User: The target is a nucleotidyltransferase domain-containing protein from a Thermoproteota archaeon, and the sequence may be only one domain of it. The binder is a nanobody.
Target sequence: MEDIIKPLSSRKEVLFAFLFGSAARGEASSLSDVDIGVFLDPSLSEEDMLEVLMEIASQLKVGIKGDLVLLNKASPSLAFEVIRGRALVVRDERALKEFVHRTLKIYHDRRHYDLRWARRILSR
Starting nanobody: DVQLVESGGGLVNPGGSLRLSCAASGRTFSDYAMGWFRQAPGKEREFVVAIYGSGIRPDAVSLEGRFTISRDNAKNTVYLQINSLRPEDTAVYYCASTPPGVVPLDVGADRYDYWGQGTLVTVSS

The two are predicted to dock like this:
């Protein structure tokens, strides 16, 4: 884990990062994928964000299977999966709290939207 | 949904050069990693090189520096420049892309969800 955490924690652009998926649930084997969600400084352009992710990936050791996934524009379902994982780096607690609040609010609003859809269909 | 179409393959003499193109249709390239793979007769598909974002990031074991990737975002096209061609470079060359916002940690073909049909490069012996 140190060889994964250090490349993430050494970069000021990384506001927080999570391990998620099967590795976060303790289901890891020697062949398990390592899925890492990374939230970057939102002042960066999307191109710069991808460049930072590529630089982080190059610092990780050869033979790690998995993905780095950008959280700044993650879908609600992906964001919800990520926050149920394990935090690896938290540089900016406020940014993390805002991400969590936004994710849970969107999930709640989506639930309300889904109920309105159902009521409309049934009233026809 | 991304559709990828390779072109530029053909028959070439040893020491020659080719530029392969991979035209993409669909969403913007800034969200995708694009890679080139090749498959020689009787061999498994092998990674050649990839480009991420706006910068070239050779995850390549670029074959002795003879392969160079570039892109033109205005045309949604990625290029593979192949120089100093040798008979062992004879293969079908494929371009491929990842899901948006995803940077693979390894170079396996299983990380790429979208593939072109391939373009054949033949280097005469």
Where on the target does the nanobody sit?

Reply: On a helix spanning Glu46 to Ser58, which mixes acidic residues (Glu46, Glu47, Glu51, Glu55) with greasy ones (Leu50, Leu53, Met54), and on the neighbouring strand, Gly66 to Leu70. Asp33, Lys65 and Lys73 add charge nearby. Residues are numbered sequentially along each chain, not by an antibody scheme. The structures and the binding effects are all model predictions, so experiments could show something different.

User: The first trial makes two CDR3 mutations: alanine in place of Gly101 and arginine in place of Asp106. What happens?

Reply: Together they are predicted to be deleterious, so the starting design remains the incumbent. There, binder Gly101 shares a backbone hydrogen bond with target Leu70, and Asp106 lies against target Lys65. The variant's modelled pose is too uncertain to read new contacts. One likely factor is that Arg106 would bring a positive charge towards Lys65, which is also positive.

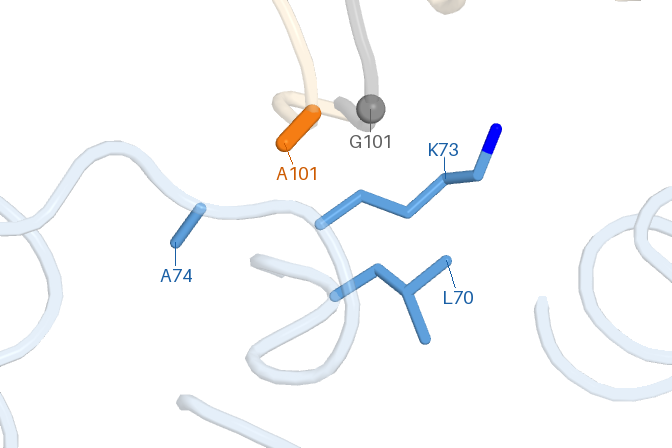
Alanine in place of binder Gly101, near target Leu70, Lys73 and Ala74; the old side chain is gray, the new one orange and the target's residues blue. Each close-up shows one of several predicted models, with close polar atoms joined by dashes; only those that persist from model to model count as bonds in the text.

User: Next, asparagine in place of Asp31 in CDR1, with tyrosine in place of Arg111 in CDR3?

Reply: The prediction is again deleterious, and neither mutation is kept. Binder Asp31 sits near target Glu46, a like charge, so losing it might have seemed helpful. But Arg111 forms salt bridges with target Asp33 and Asp67, and tyrosine has no positive charge to replace them. That probably matters, although the pair was not separated and the new pose is unreliable.

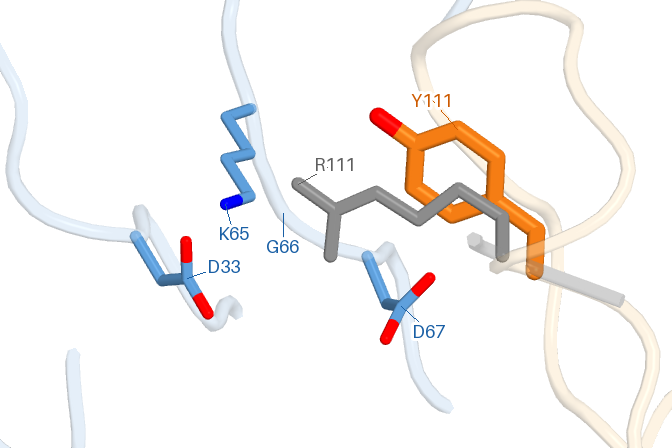
Tyrosine in place of binder Arg111, near target Asp33, Lys65, Gly66 and Asp67.

User: What about tyrosine in place of Gly101, together with isoleucine in place of Leu105?

Reply: This pair is predicted to be beneficial, and both mutations carry forward in a new incumbent. Tyr101 keeps the backbone hydrogen bond with target Leu70 and adds contacts with Glu46 and Lys73, including a hydrogen bond to Glu46. Ile105 stays among target Leu60, Ile64 and Leu68 but loses Ala57. The larger side chain at 101 may supply the gain, though the trial cannot prove it.

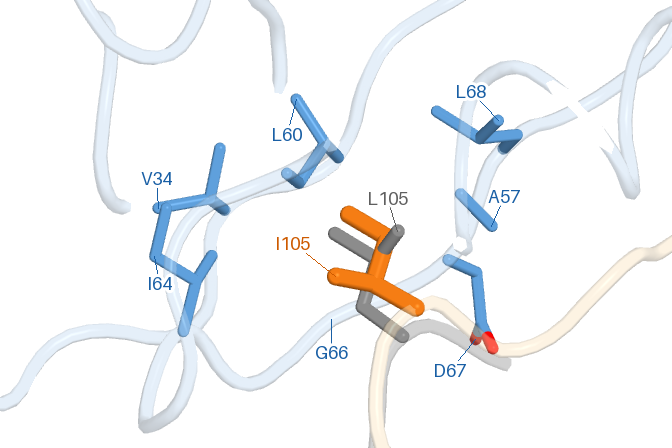
Isoleucine in place of binder Leu105, near target Val34, Ala57, Leu60, Ile64, Gly66, Asp67 and Leu68.

User: Now leucine in place of Tyr101, and glutamate in place of Arg111?

Reply: Strongly deleterious, according to the prediction; the incumbent stands. Tyr101 was touching target Glu46, Leu70 and Lys73, while Arg111 paired with Asp33 and Asp67. No dependable pose shows what replaces those contacts. Glu111 would face the two aspartates with a like charge, a plausible cause of much of the loss.

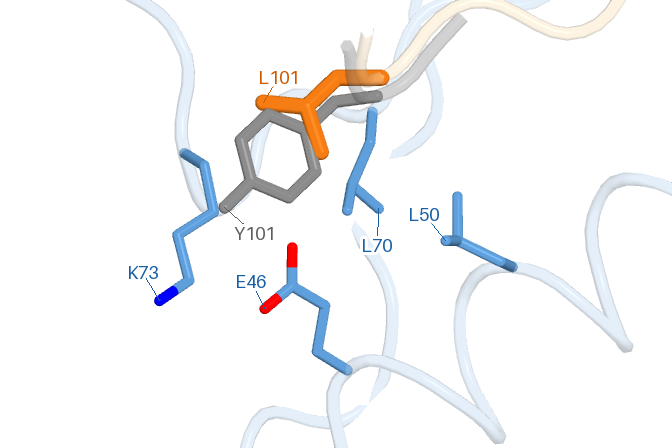
Leucine in place of binder Tyr101, near target Glu46, Leu50, Leu70 and Lys73.

User: Suppose leucine goes in place of Ser54 in CDR2 and aspartate in place of Val102 in CDR3?

Reply: That combination is predicted to be highly deleterious, so it is dropped. In the incumbent, binder Ser54 hydrogen-bonds to target Glu51, and Val102 rests against target Asp67. Asp102 would probably be repelled by Asp67, but the shares of the two mutations are unknown and the variant's contacts cannot be trusted.

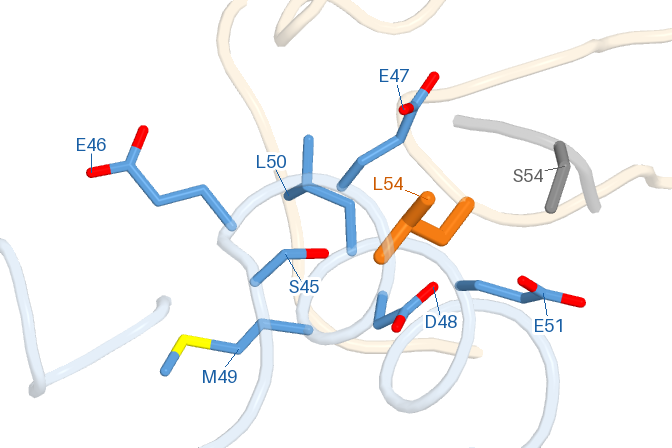
Leucine in place of binder Ser54, laid onto the earlier design's pose, near target Ser45 to Glu51.

User: And tryptophan in place of Val102, with valine in place of Ile105?

Reply: A large deleterious effect is predicted, and the incumbent is unchanged. Val102 touches target Asp67; Ile105 fills a greasy patch formed by Leu60, Ile64 and Leu68. Valine is smaller than isoleucine and may fill that patch less well, but the much bulkier tryptophan could equally be at fault. The model gives no firm pose to decide between them.

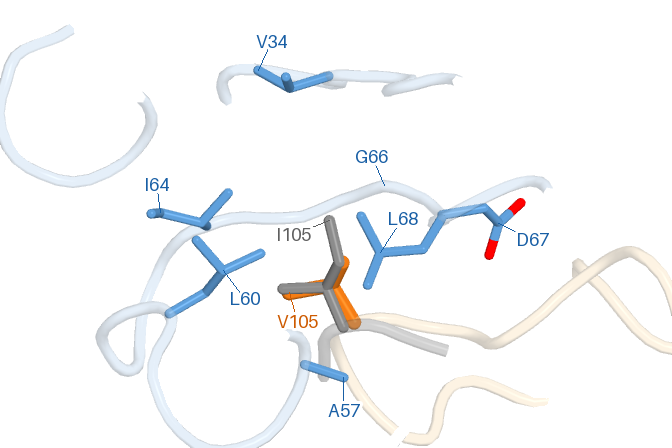
Valine in place of binder Ile105, near target Val34, Ala57, Leu60, Ile64, Gly66, Asp67 and Leu68.

User: Try glycine in place of Tyr52 and tyrosine in place of Val103.

Reply: The pair is predicted to be severely deleterious and is not adopted. Tyr52 leans on target Met54. Val103 nestles against Leu53 and Met54 while its backbone bonds with Leu68. Tyrosine is larger and more polar than valine, so it may not suit that space, but glycine also removes a whole side chain, and the new pose is unclear.

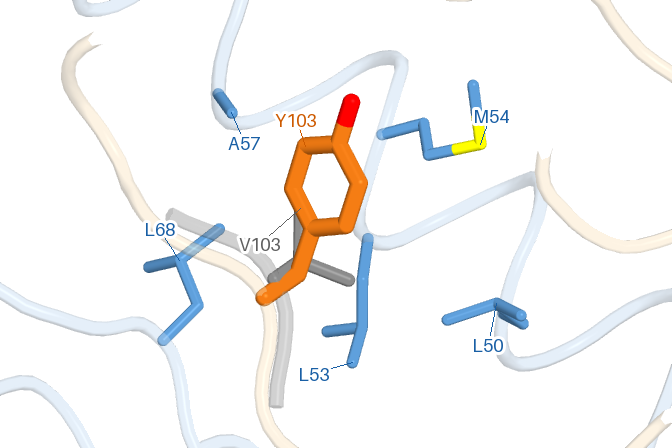
Tyrosine in place of binder Val103, near target Leu50, Leu53, Met54, Ala57 and Leu68.

User: Three mutations next: tryptophan in place of Gly55, asparagine in place of Tyr101 and tyrosine in place of Asp106?

Reply: As a set they are predicted to be strongly deleterious, leaving the incumbent in place. Trp55 gains contact with target Met54. Asn101 keeps Leu70 and Lys73 but loses Glu46, and Tyr106 reaches Ile64 and Lys65 but loses a hydrogen bond to the backbone of Gly66. Removing Asp106's negative charge beside Lys65 may hurt, yet these contacts do not fully explain so large a drop.

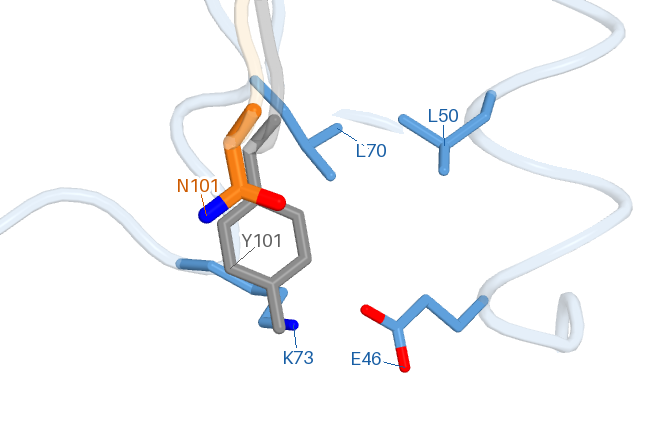
Asparagine in place of binder Tyr101, near target Glu46, Leu50, Leu70 and Lys73.

User: What do tyrosine in place of Gly53 and serine in place of Gly55 do?

Reply: Essentially nothing: the pair is predicted to be neutral, and the incumbent is retained. Tyr53 settles against target Glu47 and Leu50, where glycine made only slight contact. Ser55, like Gly55, just grazes Glu51 and Met54. Perhaps the added tyrosine contact is worth little at this edge.

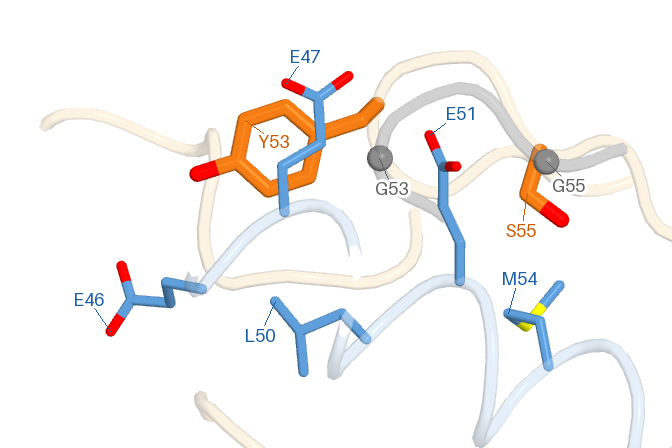
Tyrosine in place of binder Gly53 and serine in place of binder Gly55, near target Glu46, Glu47, Leu50, Glu51 and Met54.

User: How about leucine in place of Asp31 and glycine in place of Arg57?

Reply: Also predicted to be neutral, so neither is carried forward. Leu31 removes the like charge near target Glu46 and touches Glu46 and Leu50, while binder Ser30 gains a hydrogen bond to Glu47. Against that, Gly57 nearly loses Met54, and Tyr101 gives up its hydrogen bond to Glu46. Gains and losses may simply cancel.

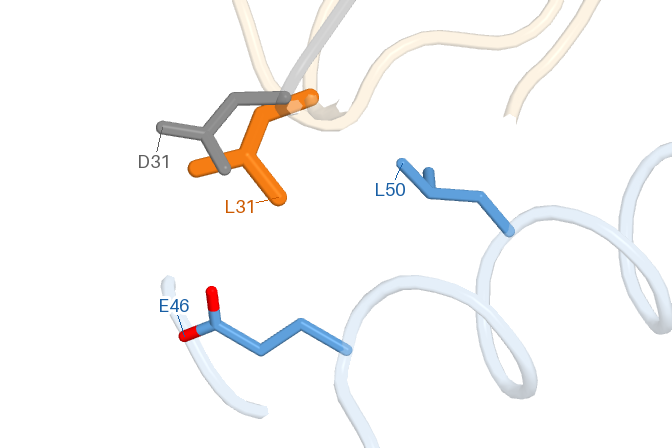
Leucine in place of binder Asp31, near target Glu46 and Leu50.

User: Would tyrosine in place of Val103 fare differently beside serine in place of Ile105?

Reply: No, this pairing is predicted to be very deleterious, and the incumbent holds. Both original side chains sit on greasy target surface: Val103 on Leu53 and Met54, Ile105 on Leu60, Ile64 and Leu68. Serine is small and polar, so it probably covers that surface poorly. Without a reliable pose, the damage cannot be divided between the two.

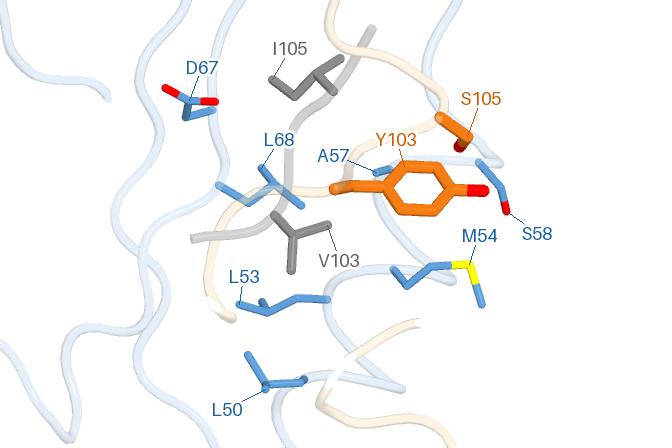
Serine in place of binder Ile105 and tyrosine in place of binder Val103, laid onto the earlier design's pose, near target Leu50, Leu53, Met54, Ala57, Ser58, Asp67 and Leu68.

User: Then methionine in place of Ile56, glutamate in place of Tyr101 and lysine in place of Ile105?

Reply: The model predicts a heavily deleterious result, and all three are discarded. Ile56 has no steady target contact, whereas Tyr101 touches Glu46 and Lys73, and Ile105 is in the greasy patch. Lys105 would put a charge among Leu60, Ile64 and Leu68, a likely problem, though no clear pose confirms it.

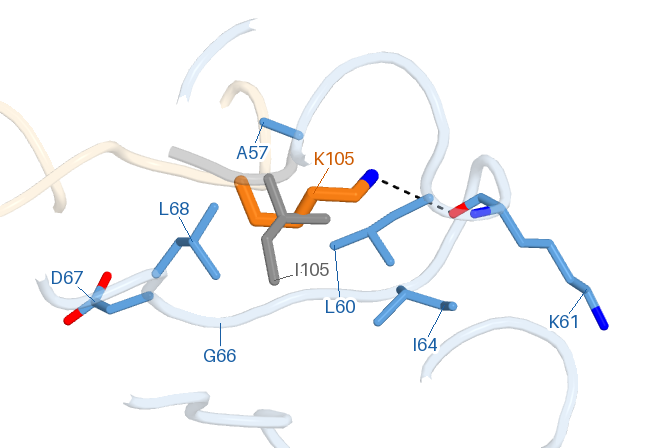
Lysine in place of binder Ile105, near target Ala57, Leu60, Lys61, Ile64, Gly66, Asp67 and Leu68.

User: Back in CDR2, what about alanine in place of Tyr52 with arginine in place of Gly55?

Reply: Strongly beneficial, by prediction, and both mutations enter the new incumbent. Ala52 still touches target Met54 and now Leu50. Arg55 lies along Glu51, Met54 and Glu55 and hydrogen-bonds to Ser58, where glycine did little. Tyr101 loses its contacts with Glu46, evidently a tolerable price here. Arginine's positive charge among acidic residues is a reasonable explanation, but Ala52 may contribute too.

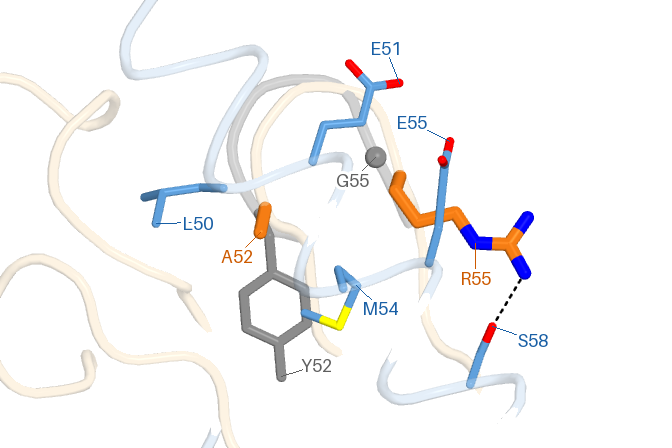
Alanine in place of binder Tyr52 and arginine in place of binder Gly55, near target Leu50, Glu51, Met54, Glu55 and Ser58.

User: Does leucine in place of Ala33, with phenylalanine in place of Tyr101, change anything?

Reply: Not noticeably; the mutations are predicted to be neutral and are left out. Leu33 reaches target Met54, and Phe101 keeps Leu70 and Lys73 while touching Glu46. Arg55 gains a salt bridge with Glu55, but Ala52 loses Leu50 and Asp106 loses its hydrogen bond to Gly66's backbone. Phenylalanine keeps the aromatic ring, which may be why the swap is tolerated.

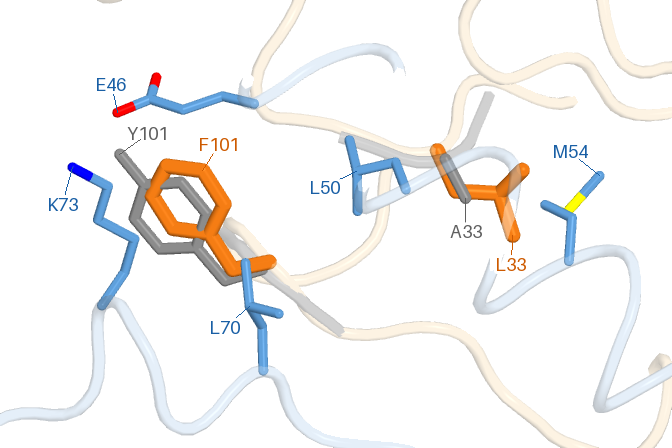
Phenylalanine in place of binder Tyr101 and leucine in place of binder Ala33, near target Glu46, Leu50, Met54, Leu70 and Lys73.

User: And tyrosine in place of Ala33, histidine in place of Arg55 and alanine in place of Tyr101?

Reply: This trio is predicted to be deleterious, so the incumbent remains. Tyr33 touches target Met54 and Asp31 gains a salt bridge with Lys73. However, His55 loses Glu51 and Ser58, Ala101 loses Lys73, and Arg57 lets go of Met54. The smaller side chains at 55 and 101 probably cover less of the target, though their separate costs are unknown.

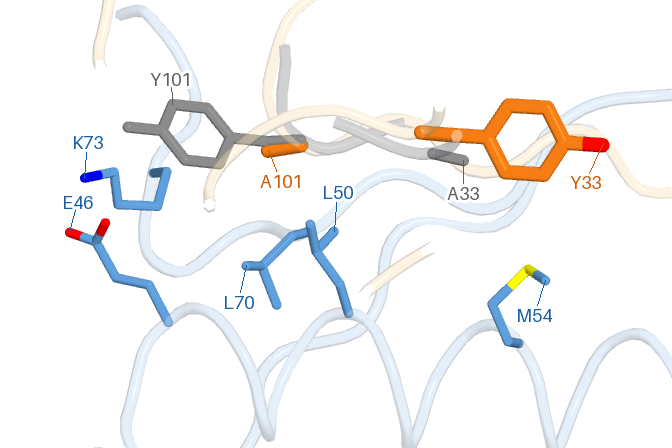
Alanine in place of binder Tyr101 and tyrosine in place of binder Ala33, near target Glu46, Leu50, Met54, Leu70 and Lys73.

User: Next, isoleucine in place of Phe29, glycine in place of Ser54 and proline in place of Ala109?

Reply: The three together are predicted to be beneficial, and all join the incumbent. Gly54 keeps a hydrogen bond to target Glu51, now through its backbone, and Tyr101 regains one to Glu46. Positions 29 and 109 have no steady target contact before or after. Proline can stiffen a loop, which might help, but the contacts do not show which mutation earns the gain.

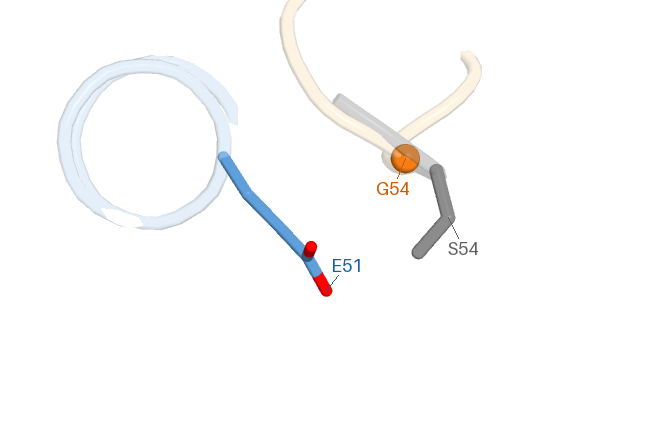
Glycine in place of binder Ser54, near target Glu51.

User: Which design is the overall best, then?

Reply: The one from that trial, predicted to be far better than the start. It combines Ile29, Ala52, Gly54, Arg55, Tyr101, Ile105 and Pro109.
Final nanobody: DVQLVESGGGLVNPGGSLRLSCAASGRTISDYAMGWFRQAPGKEREFVVAIAGGRIRPDAVSLEGRFTISRDNAKNTVYLQINSLRPEDTAVYYCASTPPYVVPIDVGPDRYDYWGQGTLVTVSS

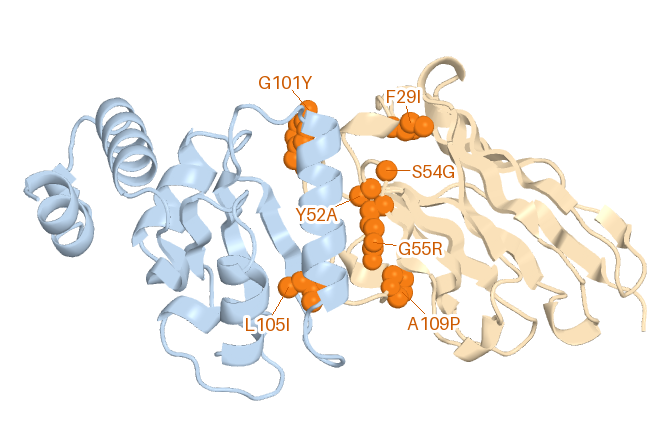
The whole final complex, with the target pale blue, the binder pale orange, and the side chains that differ from the start shown as orange spheres.

User: So what does this target want from a binder?

Reply: The predictions favor a CDR3 that runs along the target's strand with greasy side chains facing inward. Position 105 wants isoleucine or leucine; valine, serine and lysine all appear in losing sets. Position 103 suits valine, and tyrosine fails in both pairings tried. Valine also looks safest at 102, beside target Asp67, since aspartate and tryptophan each feature in large losses.

Position 101 favors an aromatic residue: tyrosine arrives with a gain and phenylalanine is tolerated, whereas leucine, asparagine, glutamate and alanine all come in losing combinations. Charge should complement the target. Keep arginine at 111 for Asp33 and Asp67, and aspartate at 106 beside Lys65. On the acidic helix, arginine at 55 looks best, with a small residue such as alanine at 52 and glycine at 54.

Positions 31, 53 and 57 seem more forgiving, as some changes there are neutral. Avoid like charges near the aspartates, and polar or charged groups in the greasy patch. Most mutations were tested together, so these are leanings for single positions, not proofs.